# Designing a nanobody against CutA

The target is the divalent-cation tolerance protein CutA from Acidobacteriota.

Target sequence: MKSEAIVVLTTAPNIKEGETLAQKIIKSKLAACVQVLPPMKSFYWWENDVQIDSEHLLLIKTLSVKFSELKEFIQANHSYDVPEIIALKASDVAENYLVWMKNYLSE

Starting nanobody, numbered sequentially rather than by an antibody scheme: QVQLQESGGGLVQPGGSLRLSCAASGSSFSIGAMGWYRQAPGKQREQVATITSGGVTFYADSVKGRFTISRDNAKNTVYLQMNSLKPEDTAVYYCNALIYDSYPGGTKSWGQGTQVTVSS

In silico complex, binder last:
């Protein structure tokens, strides 16, 4: 049976915003776990040049049924107008971890 | 293009109640999350509550249990029921919404604000 679990990627411009967004996501029961990673360099094309920013990656562990609402929530609570929001399907999840996720997110 | 109009603010005694409304109007749009923010004099604007199109809610700790956010998707309207009001709830309350129109992705739109004053 295929996993219902996903990891959603988004970014934040600084640690304070990343941690604030993470707390809001958890408190709203939109994800069971959010990790805010240390600073990284982001390279992207904008205004005819390569731009370089320092950002934090957020790894959001949730269920696929939550994605639509999580996306809206991130868009509404994010400082970026067009935040990165990408879902990756988990091929497998350890059974006890998946049960834990489902228990929190269903209640 | 899309306009948000708040209403329902006013003066109320401590312990009283108010209901704020915010209606979106315009053409050719749909709405994602809607929310309420407030700004007291000399303070930064802070989130009060958010509700997604599917009804997932978030509340700031300072209002949880006293305020209730709800929405009527058919009317493109969000409400904030404010009970057990305290003087520290005095602020200009702003509505916002995530608007999906002809552009890729959503854009955030804000209302003009409505004053809520809680005093004896």
């Amino acid at each position: 049976m295929k996993s219902e679990a996903i990891v959603v990627l988004t970014t934040a411009p600084n640690i304070k915003e990343g941690e604030t967004l993470a707390q809001k996501i958890i408190k709203s029961k939109l994800a069971a776990c959010v990790q805010v990673l240390p600073p990284m360099k982001s390279f992207y094309w904008w205004e005819n040049d390569v731009q370089i920013d320092s950002e934090h990656l957020l790894l959001i562990k949730t269920l696929s049924v939550k994605f639509s609402e999580l996306k809206e929530f991130i868009q509404a609570n994010h400082s970026y107008d067009v935040p990165e929001i990408i879902a990756l399907k988990a091929s497998d999840v350890a059974e006890n971890y998946l049960v834990w996720m489902k228990n929190y997110l269903s209640e | 293009q899309v306009q948000l109009q708040e209403s329902g603010g006013g003066l109320v005694q401590p312990g009283g109640s108010l209901r704020l409304s915010c209606a979106a109007s315009g053409s050719s749009f749909s709405i994602g999350a809607m929310g309420w923010y407030r700004q007291a004099p000399g303070k930064q604007r802070e989130q009060v509550a958010t509700i997604t199109s599917g009804g997932v809610t978030f509340y700031a700790d300072s209002v949880k249990g006293r305020f209730t956010i709800s929405r009527d998707n058919a009317k493109n309207t969000v409400y904030l029921q404010m009970n057990s009001l305290k003087p520290e709830d005095t602020a200009v309350y702003y509505c916002n919404a995530l608007i999906y129109d002809s552009y890729p992705g959503g854009t955030k739109s804000w209302g003009q604000g409505t004053q809520v004053t809680v005093s004896s």

Every structure and binding effect here is a computed prediction, and none has been measured.

## S53T

We begin in the nanobody's CDR2 with S53T, which is predicted to leave the stability of the complex about the same. Serine hydrogen-bonds to target E72 through both backbone and side chain, and threonine does likewise. The added methyl group seems to fit without offering much, so we keep the starting design.

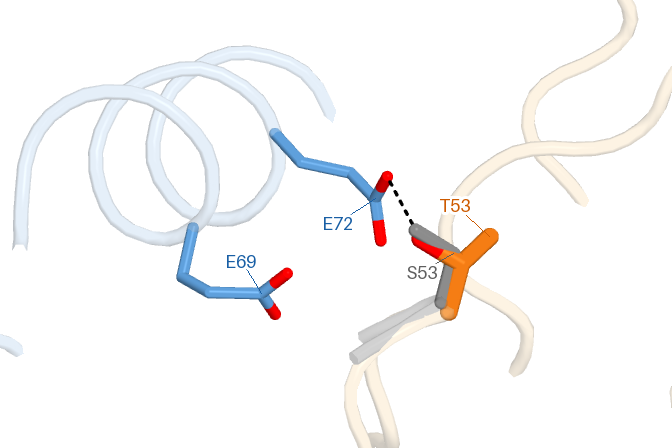
S53T beside target E69 and E72, with the old side chain in gray, the new one in orange and target residues in blue. The close-ups each come from a single predicted structure, whose polar contacts are dashed; the discussion ignores those that don't recur across predictions.

## G54Y + Y100F

Next comes G54Y + Y100F, a pair predicted to destabilize the complex. In CDR2, Y54 lies against target S68, E69 and E72, but the glycine's backbone hydrogen bond to E69 disappears, as does the bond from binder T52 to that glutamate. In CDR3, F100 lacks tyrosine's hydroxyl and only grazes target Q75, where Y100 makes a hydrogen bond. The new packing probably fails to repay these polar losses, though we cannot divide the cost between the changes.

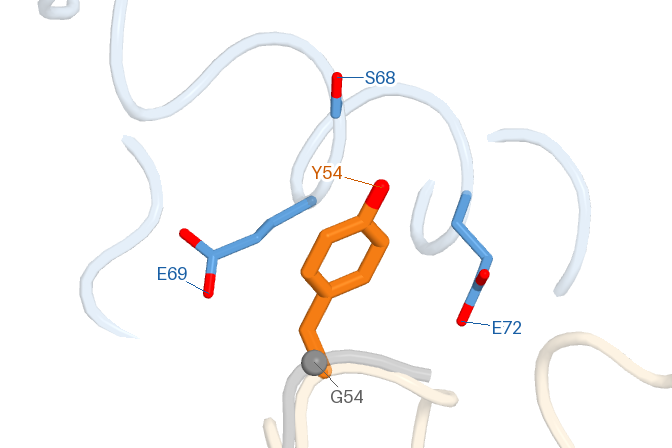
G54Y with target S68, E69 and E72.

## T50N + G54R + F58D

The variant T50N + G54R + F58D is predicted to destabilize the complex severely. No reliable bound arrangement emerges, so we can only consider what the original residues do. Binder T50 brushes target N77, the G54 backbone bonds to target E69, and F58 rests against target K24, K27 and F73. Losing that ring while replacing a flexible glycine is a plausible cause.

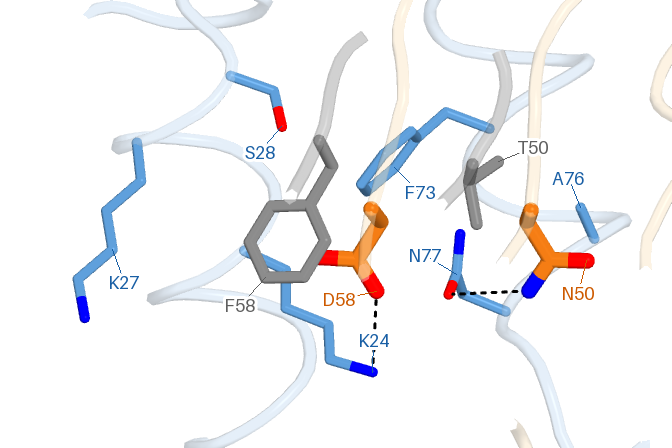
F58D and T50N with target K24, K27, S28, F73, A76 and N77.

## T50I

Now take T50I alone, in CDR2. It is predicted to stabilize the complex, and it gives us the best design so far. Where threonine makes glancing contact with target N77, isoleucine reaches F73 and A76 as well, still lightly. A larger, nonpolar side chain may be a better neighbor for that phenyl ring and methyl group.

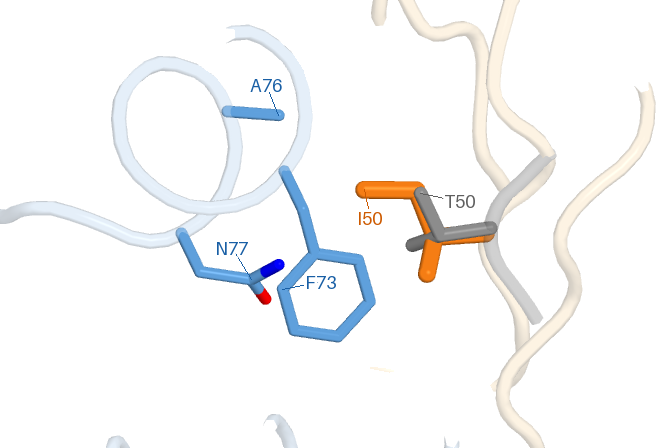
T50I near target F73, A76 and N77.

## V56M + G105S

With I50 in place, V56M + G105S is predicted to destabilize the complex greatly. Methionine touches target L30 and E69 just as valine does, and S105 in CDR3 gains a backbone hydrogen bond to target Q75. The losses lie elsewhere: binder T52 leaves target F73, binder F58 leaves target K27, and the G54 backbone no longer bonds to target E69. Perhaps the longer side chain displaces CDR2, although G105S could also contribute.

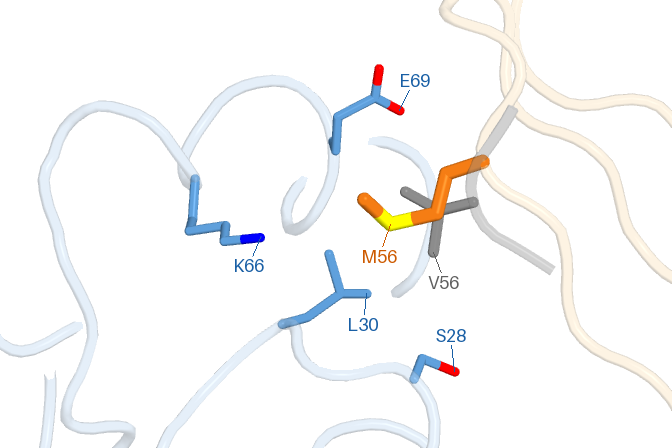
V56M among target S28, L30, K66 and E69.

## F58Y + G106S

Together, F58Y + G106S are predicted to stabilize the complex, and we carry both forward. Y58 keeps the ring's contacts with target K24, K27 and F73, and its hydroxyl may suit a surface edged by lysines. In CDR3, S106 just reaches target D81, whereas glycine has no lasting partner. These small differences do not tell us which change supplies the gain.

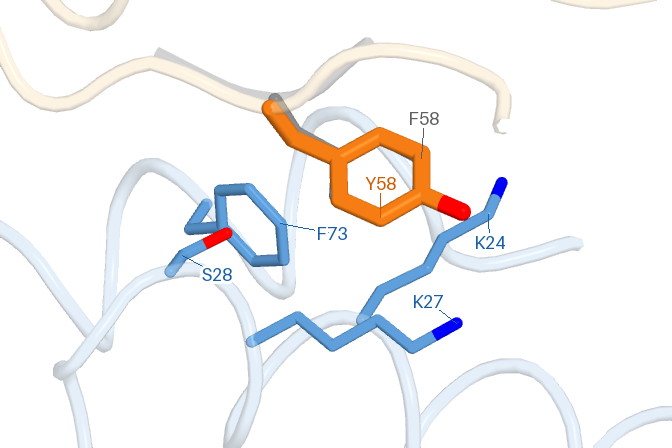
F58Y alongside target K24, K27, S28 and F73.

## S53T + V56A + Y103L

For S53T + V56A + Y103L, predicted stability is about level with the best design so far, which we retain. T53 keeps its bonds to target E72 and adds one to E69, and both it and binder T52 gain packing against E72. The smaller A56 holds on to target L30 but loses E69, while neither residue at binder position 103 engages the target consistently. Gains and losses may simply cancel.

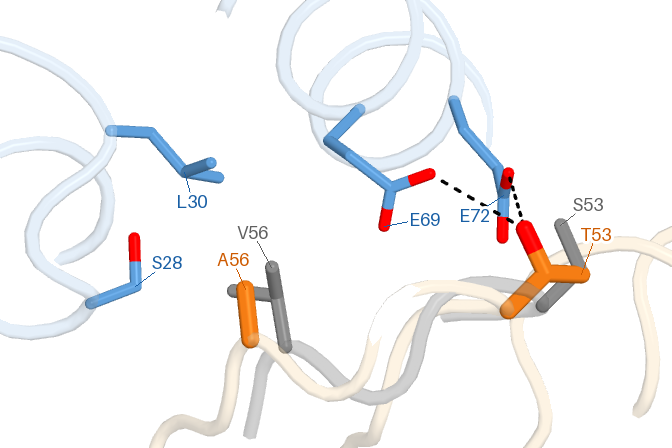
S53T and V56A with target S28, L30, E69 and E72.

## I99V + T107S

Moving to CDR3, I99V + T107S is predicted to make little difference to stability. Each change trims one carbon from a side chain that has no persistent target contact before or after, which fits the result. Neither is kept.

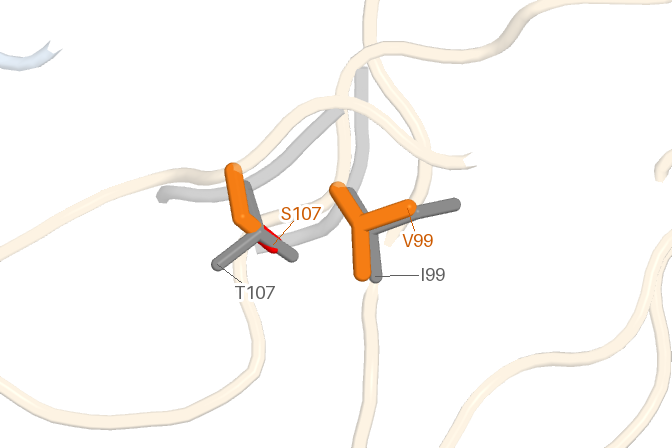
I99V and T107S, with no target residue close enough to be drawn.

## G54Y + Y58D

The combination G54Y + Y58D is predicted to destabilize the complex strongly. D58 forms a salt bridge with target K24 and still touches F73, but gives up K27. Y54 again trades a backbone bond to target E69 for packing against S68, E69 and E72. Binder V56 gains contact with target F73, yet hydrogen bonds vanish between binder Q47 and target K24, and between binder T52 and target E69. A new charge pair apparently cannot make up for this much disturbance.

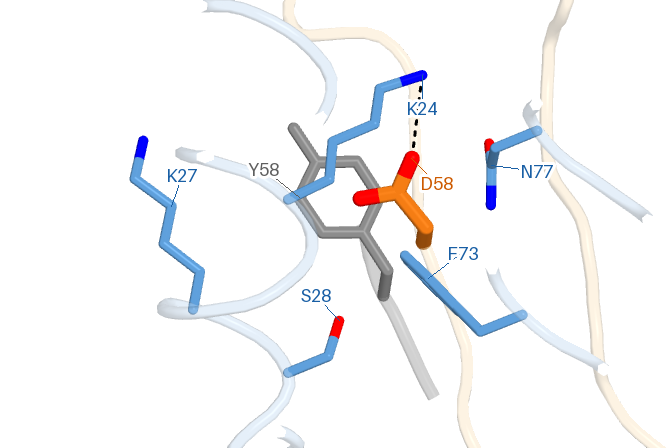
Y58D with target K24, K27, S28, F73 and N77.

## V56F

On its own, V56F is predicted to destabilize the complex by a wide margin. Phenylalanine meets the same target residues as valine, L30 and E69, so the contacts do not explain the drop. One possibility is that a large, wholly nonpolar ring sits poorly among the nearby charges.

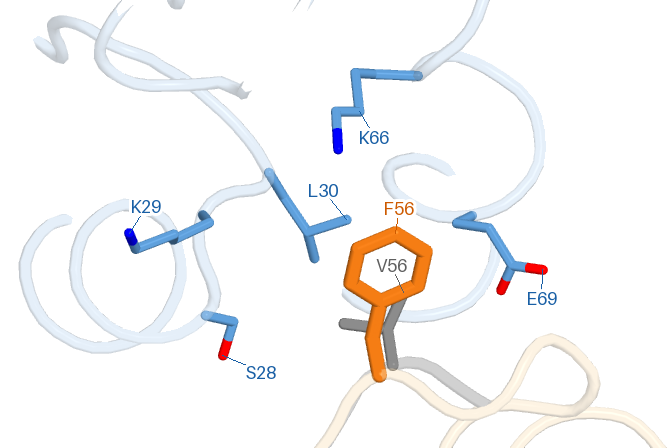
V56F surrounded by target S28, K29, L30, K66 and E69.

## S53T + V56Y + P104G

Now consider S53T + V56Y + P104G. This variant is predicted to stabilize the complex and becomes the best design so far. Y56 retains valine's contacts with target L30 and E69, extends to K29 and K66, and hydrogen-bonds to K66. T53 preserves the bonds to target E72, and binder position 104 has no regular partner as either proline or glycine.

The contrast with V56F suggests that the hydroxyl lets a ring settle into this charged neighborhood. That remains an inference, because V56Y is never tested alone and P104G could alter the flexibility of CDR3.

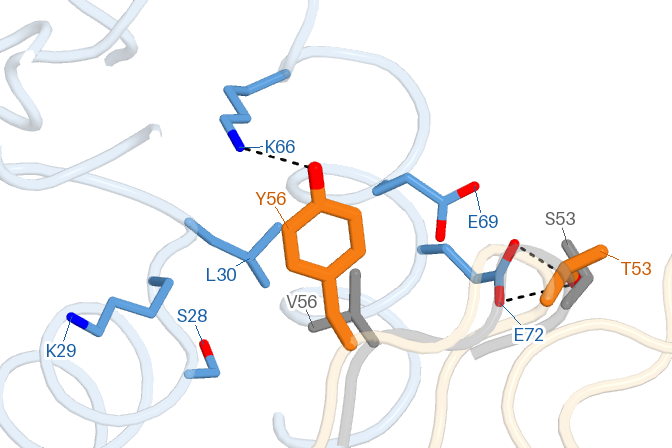
V56Y and S53T with target S28, K29, L30, K66, E69 and E72.

## I50S + Y58D + Y100N

On this new background, I50S + Y58D + Y100N is predicted to destabilize the complex sharply. I50 by now rests against target F73, and serine exchanges that contact for a hydrogen bond to N77. D58 pairs with target K24 and touches F73 and N77 but loses K27, while N100 drops the bond to target Q75.

The surroundings shift too. Binder Q47 swaps its bonds to target K24 and N77 for one to the A76 backbone, binder Y56 trades target K29 for S28, and binder T52 gains packing against target E72. Small polar groups seem to be poor substitutes for the larger side chains covering this surface.

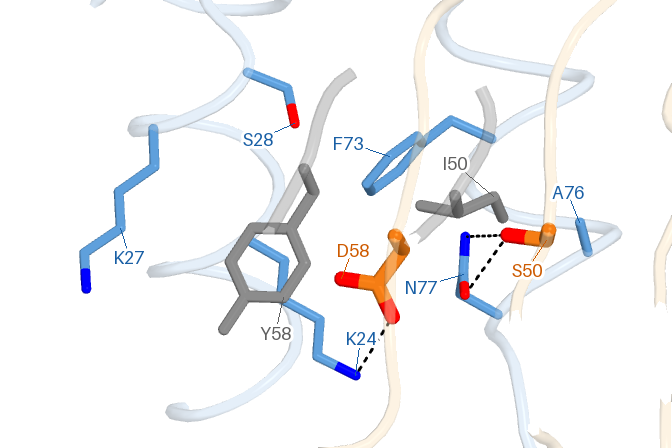
Y58D and I50S beside target K24, K27, S28, F73, A76 and N77.

## T53D + G55D + L98V

Introducing T53D + G55D + L98V is predicted to destabilize the complex heavily, and the nanobody cannot be placed with confidence. Before the changes, binder T53 bonds to target E72, G55 skims target E69, and L98 lies against target E72 and Q75. Aspartates facing these glutamates would probably be repelled, and the shorter valine may also sacrifice packing.

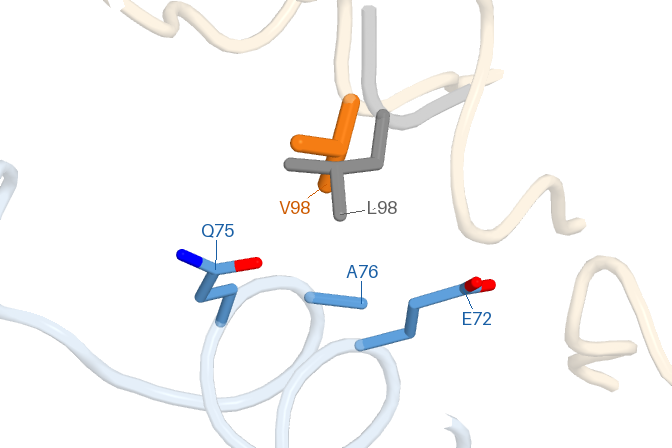
L98V near target E72, Q75 and A76.

## I50T + T53S + Y56T

The variant I50T + T53S + Y56T is predicted to destabilize the complex. T50 gives up target F73 for a faint contact with N77, while S53 maintains the bonds to target E72. T56 touches target L30 and bonds to E69, but no longer reaches K29 or K66. Binder T57 gains a backbone bond to target S28, which apparently does not offset the reduced coverage at positions 50 and 56.

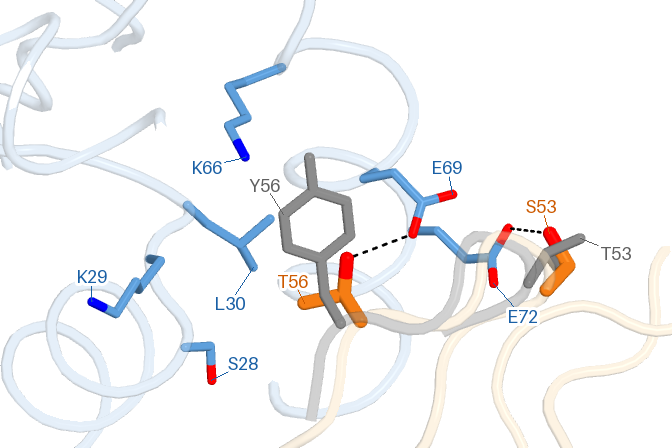
Y56T and T53S with target S28, K29, L30, K66, E69 and E72.

## T52Q + Y56R + Y58T

Within CDR2, T52Q + Y56R + Y58T is predicted to destabilize the complex greatly. There is no dependable bound model from which to read new contacts. The variant replaces T52, which bonds to target E69 and touches F73, along with the tyrosines that lie against the target's lysines. Removing so many supports at once could account for the result, but no single change can be blamed.

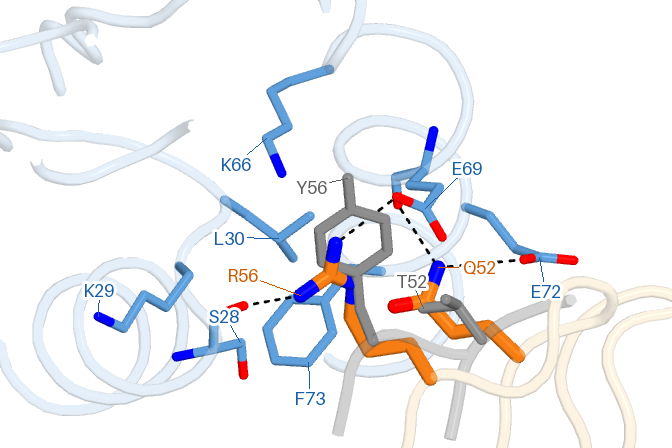
Y56R and T52Q with target S28, K29, L30, K66, E69, E72 and F73.

## T53I + L98Y + Y100V

Taken together, T53I + L98Y + Y100V are predicted to destabilize the complex severely. I53 touches target E72 and keeps its backbone bond, but has no hydroxyl for the side-chain bond. Y98 retains target Q75 while losing E72, V100 falls out of steady contact, and binder Y56 loses target K29. The missing hydroxyl bonds to E72 and Q75 are likely contributors, and the bulkier residue at 98 may matter too.

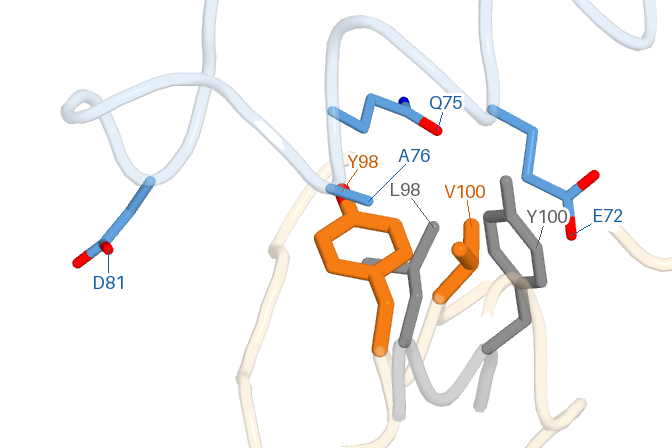
L98Y and Y100V alongside target E72, Q75, A76 and D81.

## What this target wants from a binder

The best design overall carries T50I + S53T + V56Y + F58Y + P104G + G106S. It is predicted to form a far more stable complex than the starting nanobody, with a confidently modelled interface.

Final sequence: QVQLQESGGGLVQPGGSLRLSCAASGSSFSIGAMGWYRQAPGKQREQVAIITTGGYTYYADSVKGRFTISRDNAKNTVYLQMNSLKPEDTAVYYCNALIYDSYGGSTKSWGQGTQVTVSS

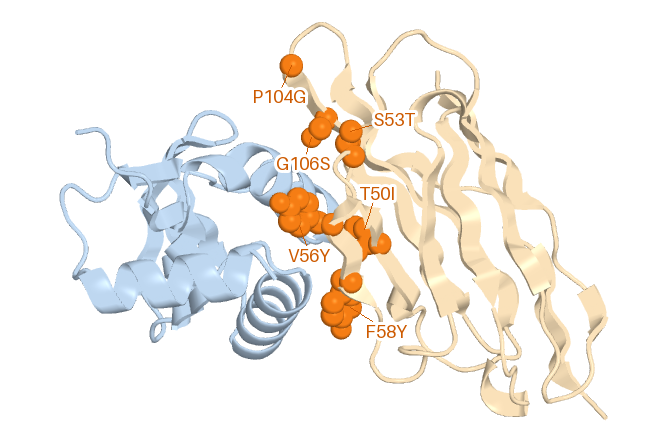
The whole final complex, with the target in pale blue, the binder in pale orange and side chains that differ from the start as orange spheres.

On this largely helical site, the predictions favor an interface centered on CDR2. Facing target E69 and E72, they favor small hydroxyl-bearing residues, with threonine at binder position 52 and serine or threonine at 53, supported by backbone bonds from G54 and A33. Beside target F73, they prefer isoleucine to threonine at 50. The best-predicted combination has tyrosines at 56 and 58, whose rings meet both lysines and nonpolar target residues.

Around this center, binder L98 lies against target E72 and Q75, and binder Y100 bonds to Q75. Binder Q47 bonds to target K24 and N77, D61 pairs with target K27, and K108 meets target A76 and the H78 backbone, although no variant tests these last three positions.

The predictions most directly disfavor phenylalanine at 56. From combined changes, they also argue against methionine there, bulky residues at 54, aspartates facing the target's glutamates, and losing the ring at 58 or the tyrosine at 100. Overall, they favor added packing that leaves the hydrogen bonds to target E69, E72 and Q75 intact.